# Shaping a minibinder for a bacterial FHA domain

We began with an 89-residue minibinder of helices and strands that had no settled way of sitting on its target, an FHA domain-containing protein from Microbacteriaceae. Every structure here was predicted, and every change in binding was a model's judgment of that structure, with nothing measured.

The target: MPILLTVNSERFVLRDPETISRIHAEIEAAVRTHGRLVIVGDRPDSPEVLITPTTRVRIDILEDNADDLDADGEGVTFVDFEKY

The starting binder: SKLSDEELFKIVAIEIKKGNLDKIAKILIEQDSSFDLFKSKGDIKIKFTKPDGNILTFYFDKDGHFSIYDEKGNKLKSFKFDGDIFKKQ

The predicted pose of the binder on its target:
Amino acid sequence: MPILLTVNSERFVLRDPETISRIHAEIEAAVRTHGRLVIVGDRPDSPEVLITPTTRVRIDILEDNADDLDADGEGVTFVDFEKY
Amino acid sequence: SKLSDEELFKIVAIEIKKGNLDKIAKILIEQDSSFDLFKSKGDIKIKFTKPDGNILTFYFDKDGHFSIYDEKGNKLKSFKFDGDIFKKQ
């Protein structure tokens, strides 16, 4: 079951159940610290997002046709930072 | 008291080099800012909204090329960080 992970204003589509379970547990641990990077994805180049006690985190379960979102968004908006 | 954008950038850059993510979070919270910090391929990007509604992005390249961008992606300032000293580019 794919999910939409929203961290403050950034959104990530996650599909792998093991990755989803890991990230959920790491977010729960991170909010008990001053801040911790959580790897969002299962690829070597997956981005890391800082989770703090003040970070708003939302997880939504996506519907059966979430493939349209995944094909469009790929879940990660980070690439080369040169355009920033 | 509130720090200027350049003062905040320099303090954060020093802590980036030290790897003190918890201190960076404390500094940004003390500035009354909401923020997102992302790390990808060794680069760090901090996008934050100042209390006045202005959005800034601090970009910390893994090679020490540090930059400040506005909401539209225009580069406002850039620096080369060689340890303890910033040199403007």

Each candidate was made from the template, meaning the best design up to that point. Substitutions always refer to the binder.

## 1. A25G

With A25G, in the second helix, predicted binding was weaker. Neither version docked reliably, so contacts offered no explanation, though glycine's flexibility may have loosened the helix.

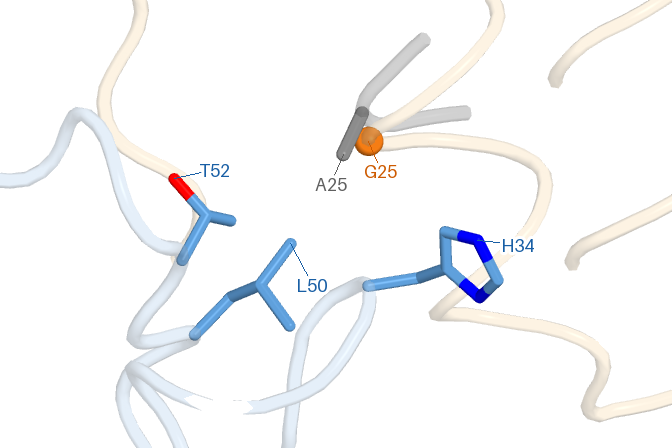
A25G near target H34, L50 and T52, with the old side chain in gray, the new in orange and target residues in blue. The close-ups each come from a single predicted structure, whose polar contacts are dashed; the description keeps to bonds found in a majority of the models.

## 2. L37E and K45Y

Pairing L37E in the first strand with K45Y in the second made the design less likely to bind, by the model. Its placement remained uncertain, and neither substitution could be blamed individually.

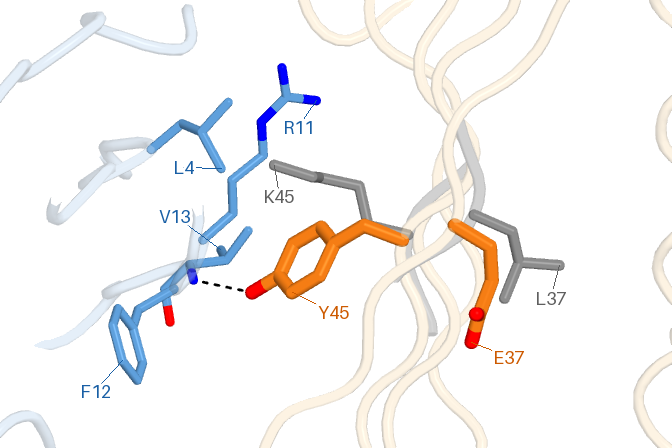
L37E and K45Y near target L4, R11, F12 and V13, with the old binder superimposed on the new pose.

## 3. I44E

Predicted affinity decreased with I44E. A hydrophobic side chain in the second strand became charged, but there was no trustworthy interface in which to trace the consequences.

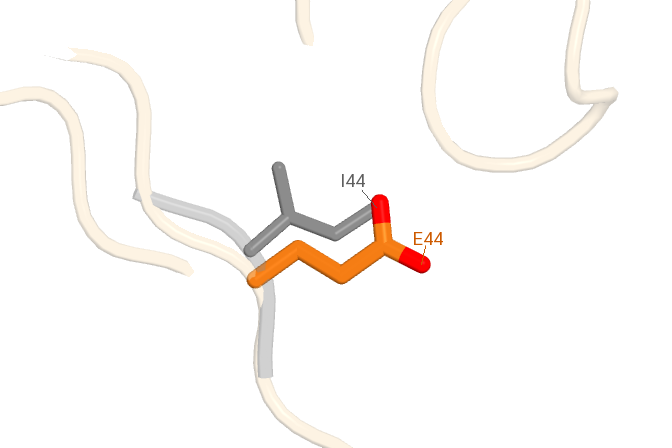
I44E, with the old binder superimposed on the new pose and no target residue near enough to show.

## 4. Y59M

Y59M, in the third strand, left predicted binding about the same. Exchanging an aromatic ring for a flexible chain did not settle the docking, and the starting design remained the template.

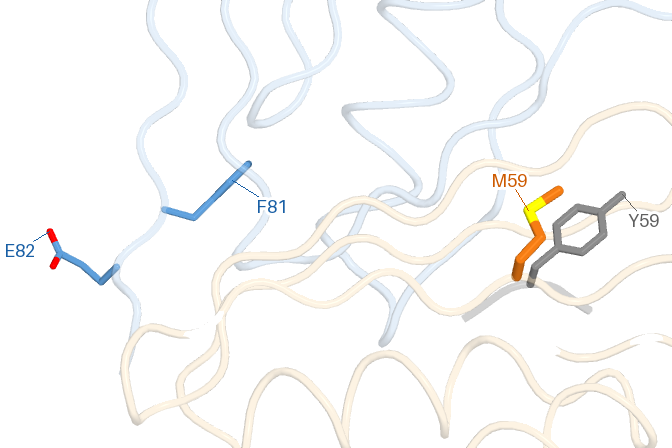
Y59M near target F81 and E82.

## 5. S40Q

S40Q, in the first strand, made predicted binding stronger. The model could now place the binder with confidence: Q40 hydrogen-bonded to the backbone of target D45 and rested against target P47, F78 and F81. Glutamine reaches farther than serine, which plausibly let it engage these loop residues. This candidate became the template.

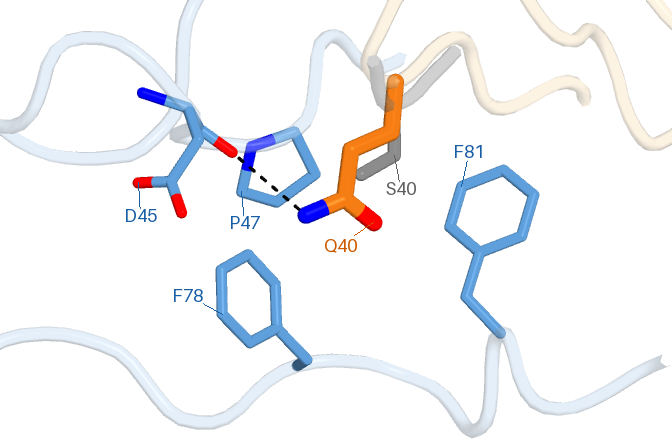
S40Q among target D45, P47, F78 and F81.

## 6. L37Q

With L37Q, predicted affinity decreased sharply. Binder L37 had met target L50 through both a backbone hydrogen bond and close packing, and with glutamine the docking became uncertain again. Since glutamine offers the same backbone groups, the loss of a hydrophobic side chain was the likelier cause.

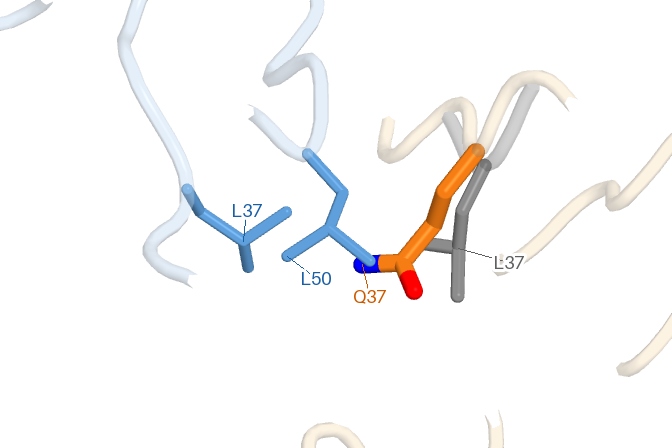
Binder L37Q near target L37 and L50, with the variant superimposed on the earlier pose.

## 7. D36P and L37F

D36P together with L37F made the design far less likely to bind, by the model. Binder D36 had hydrogen-bonded to target N8, while binder L37 paired with target L50; afterward, no dependable placement remained. Proline may have distorted the first strand, or phenylalanine may have crowded it.

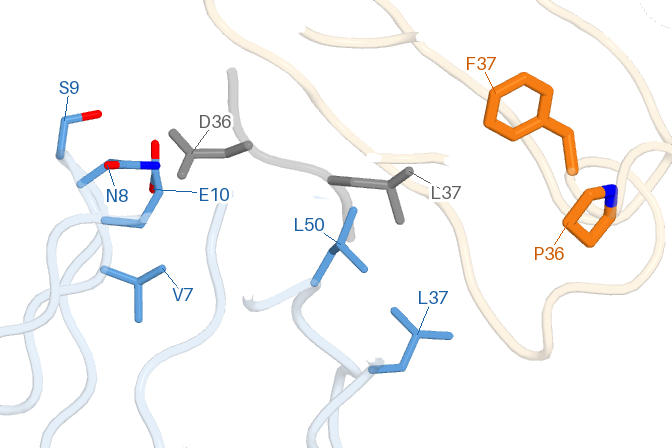
D36P and L37F near target N8, E10 and L50, with the variant superimposed on the earlier pose.

## 8. F38I

Predicted affinity increased with F38I. Phenylalanine had touched target E10 and V49, whereas isoleucine kept only E10. Nearby, binder D36 gained hydrogen bonds to the side chain and backbone of target S9, although binder Q40 lost touch with target F78. The smaller, beta-branched residue suits strands and may have let this one seat better. F38I joined S40Q in the template.

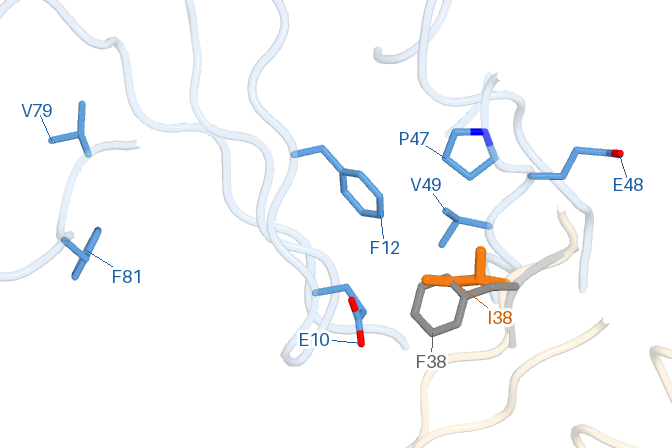
F38I with target E10, F12, P47 and V49 among its neighbors.

## 9. D36G and I38L

Predicted binding was much weaker with D36G and I38L. The binder shifted: G36 only grazed target N8, losing the hydrogen bonds to target N8 and S9, and L38 lay against target F12 and F78 instead of E10. Binder Q40 also released the backbone of target D45. Either substitution could have unseated the strand.

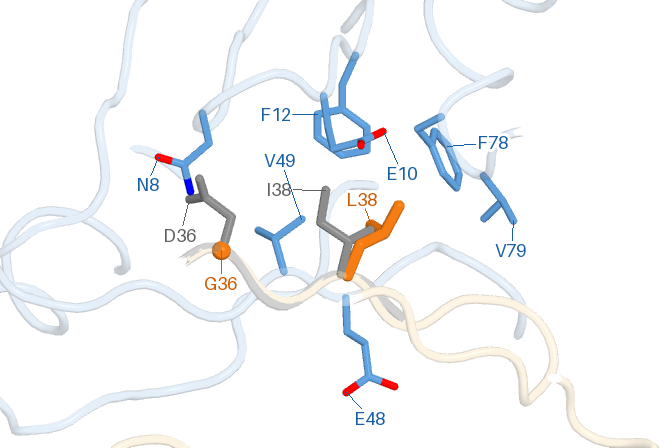
D36G and I38L near target N8, E10, F12 and F78, with the old binder superimposed on the new pose.

## 10. L37M and Q40R

Combining L37M with Q40R brought a large decrease in predicted affinity. Methionine preserved the backbone pairing and packing with target L50. Arginine stayed against target P47 but lacked glutamine's hydrogen bond to the target D45 backbone. That cast suspicion on Q40R, although a cost from methionine could not be excluded.

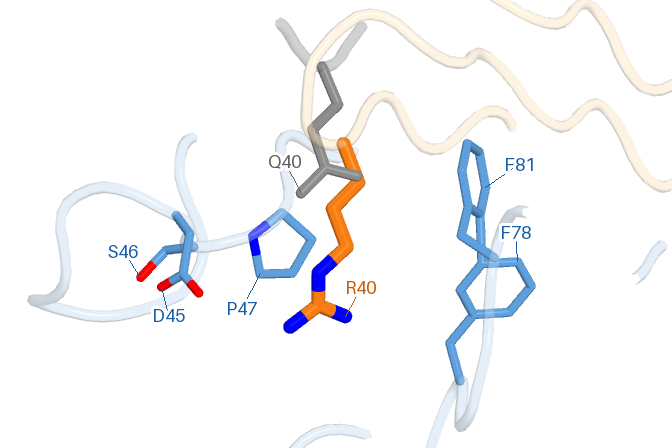
Q40R beside target D45, S46, P47, F78 and F81.

## 11. I38K

I38K left the design less likely to bind, by the model. Where isoleucine had simply leaned on target E10, lysine formed a salt bridge with it and also touched target P47 and V49. Those contacts looked attractive, but the binder shifted too, so the new charge pair may have come at the expense of the overall fit.

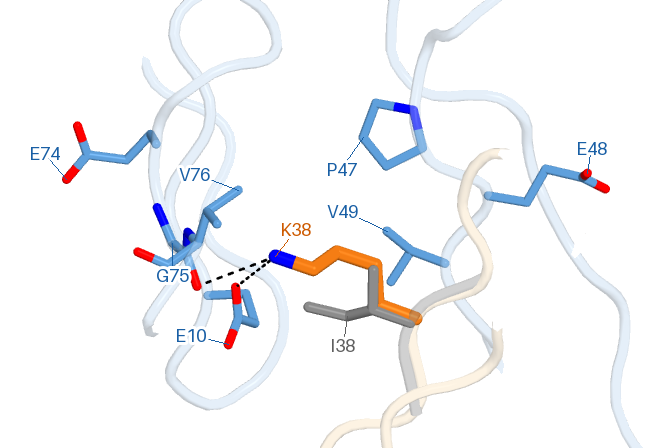
I38K near target E10, P47 and V49, with the old binder superimposed on the new pose.

## 12. F35Y

Predicted binding weakened with F35Y, in the first strand. The backbone hydrogen bond to target N8 disappeared, and tyrosine lay against target L50 and T52. Binder A25, I29 and K45 gained contacts with target L50, T52 and Y84, respectively. The added packing apparently did not repay the cost of accommodating the hydroxyl.

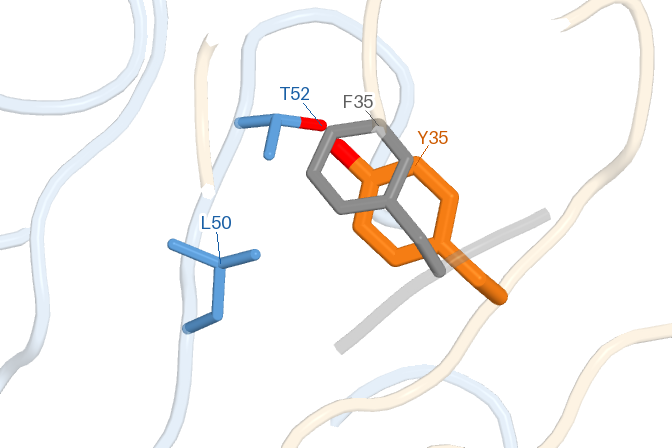
F35Y beside target L50 and T52.

## 13. K39Q and K47Y

With K39Q and K47Y, predicted affinity decreased steeply. Binder K39 had paired its backbone with that of target E48, and binder K47, in the second strand, had formed a salt bridge with target E10. The candidate could not be placed reliably. Removing positive charges beside an acidic surface was a plausible cause, though neither lysine was tested alone.

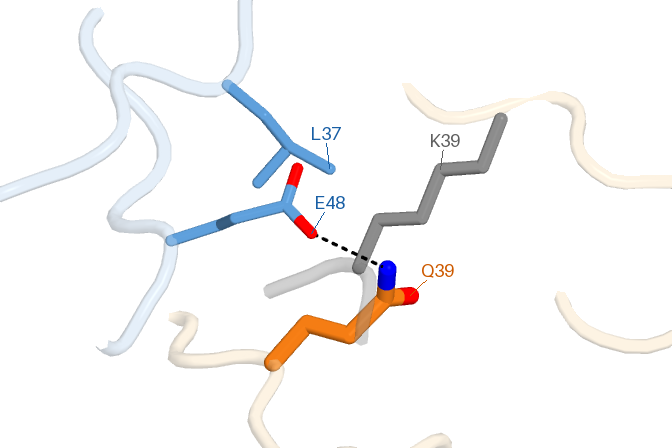
K39Q near target L37 and E48.

## 14. L21V and D22E

With L21V and D22E, both in the second helix, predicted binding was much stronger. Valine kept leucine's contact with target L37, while the longer glutamate settled against target H34, which aspartate had only brushed. Binder A25, K26 and I29 gained contacts with target L50, H34 and T52, respectively, suggesting that the whole helix sat more snugly. The credit belonged to the pair, and both entered the template.

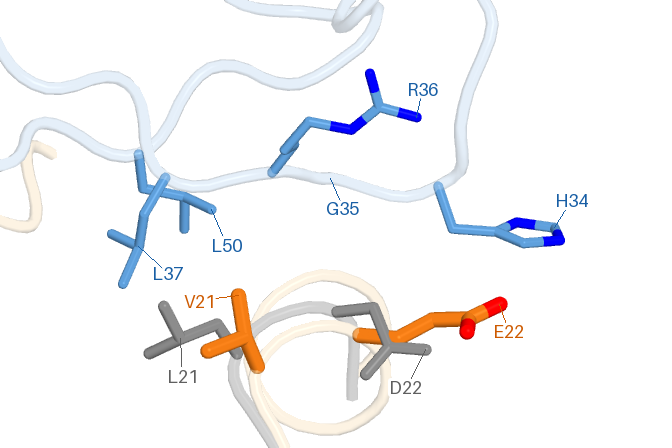
L21V and D22E near target H34, L37 and L50, with the old binder superimposed on the new pose.

## 15. I38N and Y59F

By the model, the candidate carrying I38N and Y59F was far less likely to bind. Asparagine merely skimmed target E10 and its surroundings, where isoleucine had made firm contact. Binder F59 kept target F81 but lost target F78. Looser packing at either position could have contributed.

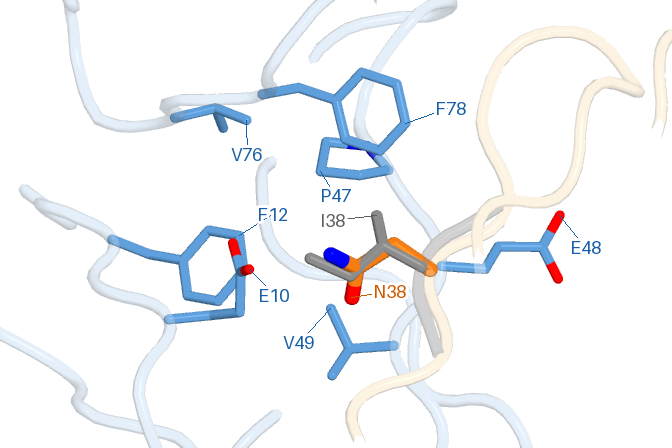
I38N among target E10, F12, E48, V49 and F78.

## 16. I29Q

I29Q decreased predicted affinity. From the second helix, isoleucine had covered target T52 and T54. Glutamine kept T52 and hydrogen-bonded to the backbone of target H34, but gave up T54, while binder D36 lost its bond to the target S9 backbone. A branched hydrophobic side chain seemed the better match for these threonines.

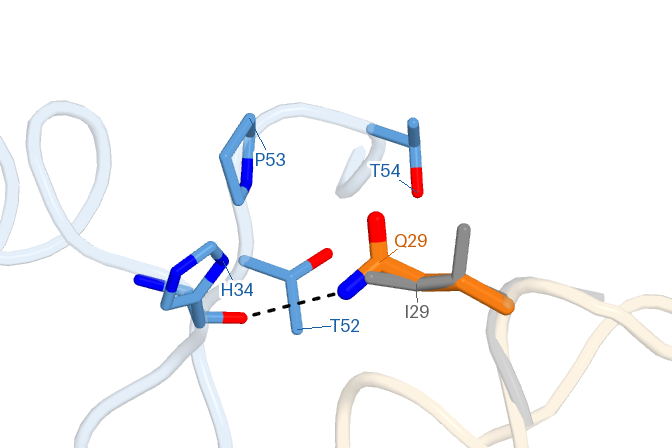
I29Q near target H34, T52, P53 and T54.

## 17. D36N

Predicted binding was essentially unchanged by D36N. Asparagine removed a negative charge close to target E10 and still hydrogen-bonded to target S9. However, the bonds to target N8 and the S9 backbone went, as did binder K47's bond to target S9. Reduced repulsion may have balanced the lost bonds, and the template kept D36.

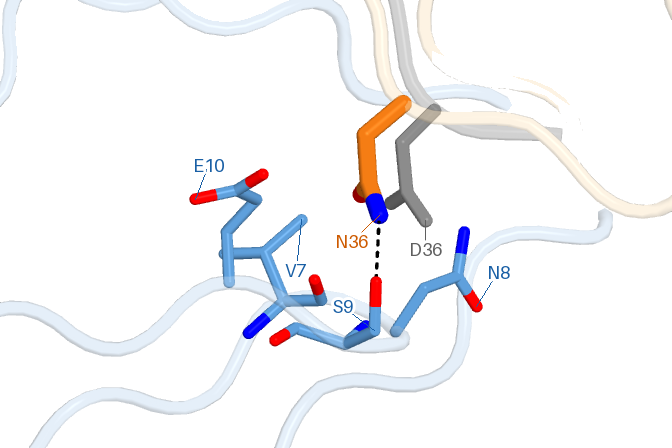
D36N beside target V7, N8, S9 and E10.

## The resulting design

Candidate 14 was the best overall, carrying L21V, D22E, F38I and S40Q. It had a confidently modelled interface and much stronger predicted binding than the start.

Its sequence: SKLSDEELFKIVAIEIKKGNVEKIAKILIEQDSSFDLIKQKGDIKIKFTKPDGNILTFYFDKDGHFSIYDEKGNKLKSFKFDGDIFKKQ

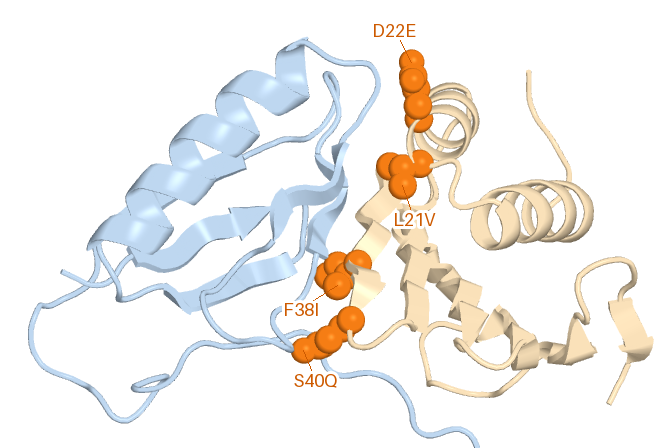
The whole final complex, with the target in pale blue, the binder in pale orange and the substituted side chains as orange spheres.

## What this target wants from a binder

The predictions favored a binder strand, positions 35 to 40, pairing its backbone with target E48 and L50. Along it, they preferred phenylalanine over tyrosine at 35, hydrophobic leucine at 37, compact isoleucine at 38, and glutamine at 40 to reach the target D45 backbone. Binder position 36 accepted either aspartate or asparagine as a hydrogen-bonding partner for target S9.

Beside that strand, the favored design laid its second helix across the target, with valine at 21 against target L37, glutamate at 22 against target H34, alanine at 25 against target L50 and isoleucine at 29 over target T52 and T54. Binder K47 answered the charge of target E10, and binder Y59 and Y69 met the aromatic patch around target F81, though their individual contributions to this interface were not isolated.

The predictions argued against glycine at binder position 25 and against polar replacements at 29, 37 or 38, even those offering a new hydrogen bond or salt bridge. More tentatively, because these came only in pairs, they also favored avoiding proline or glycine at 36, arginine at 40, and the loss of the lysines at 39 and 47.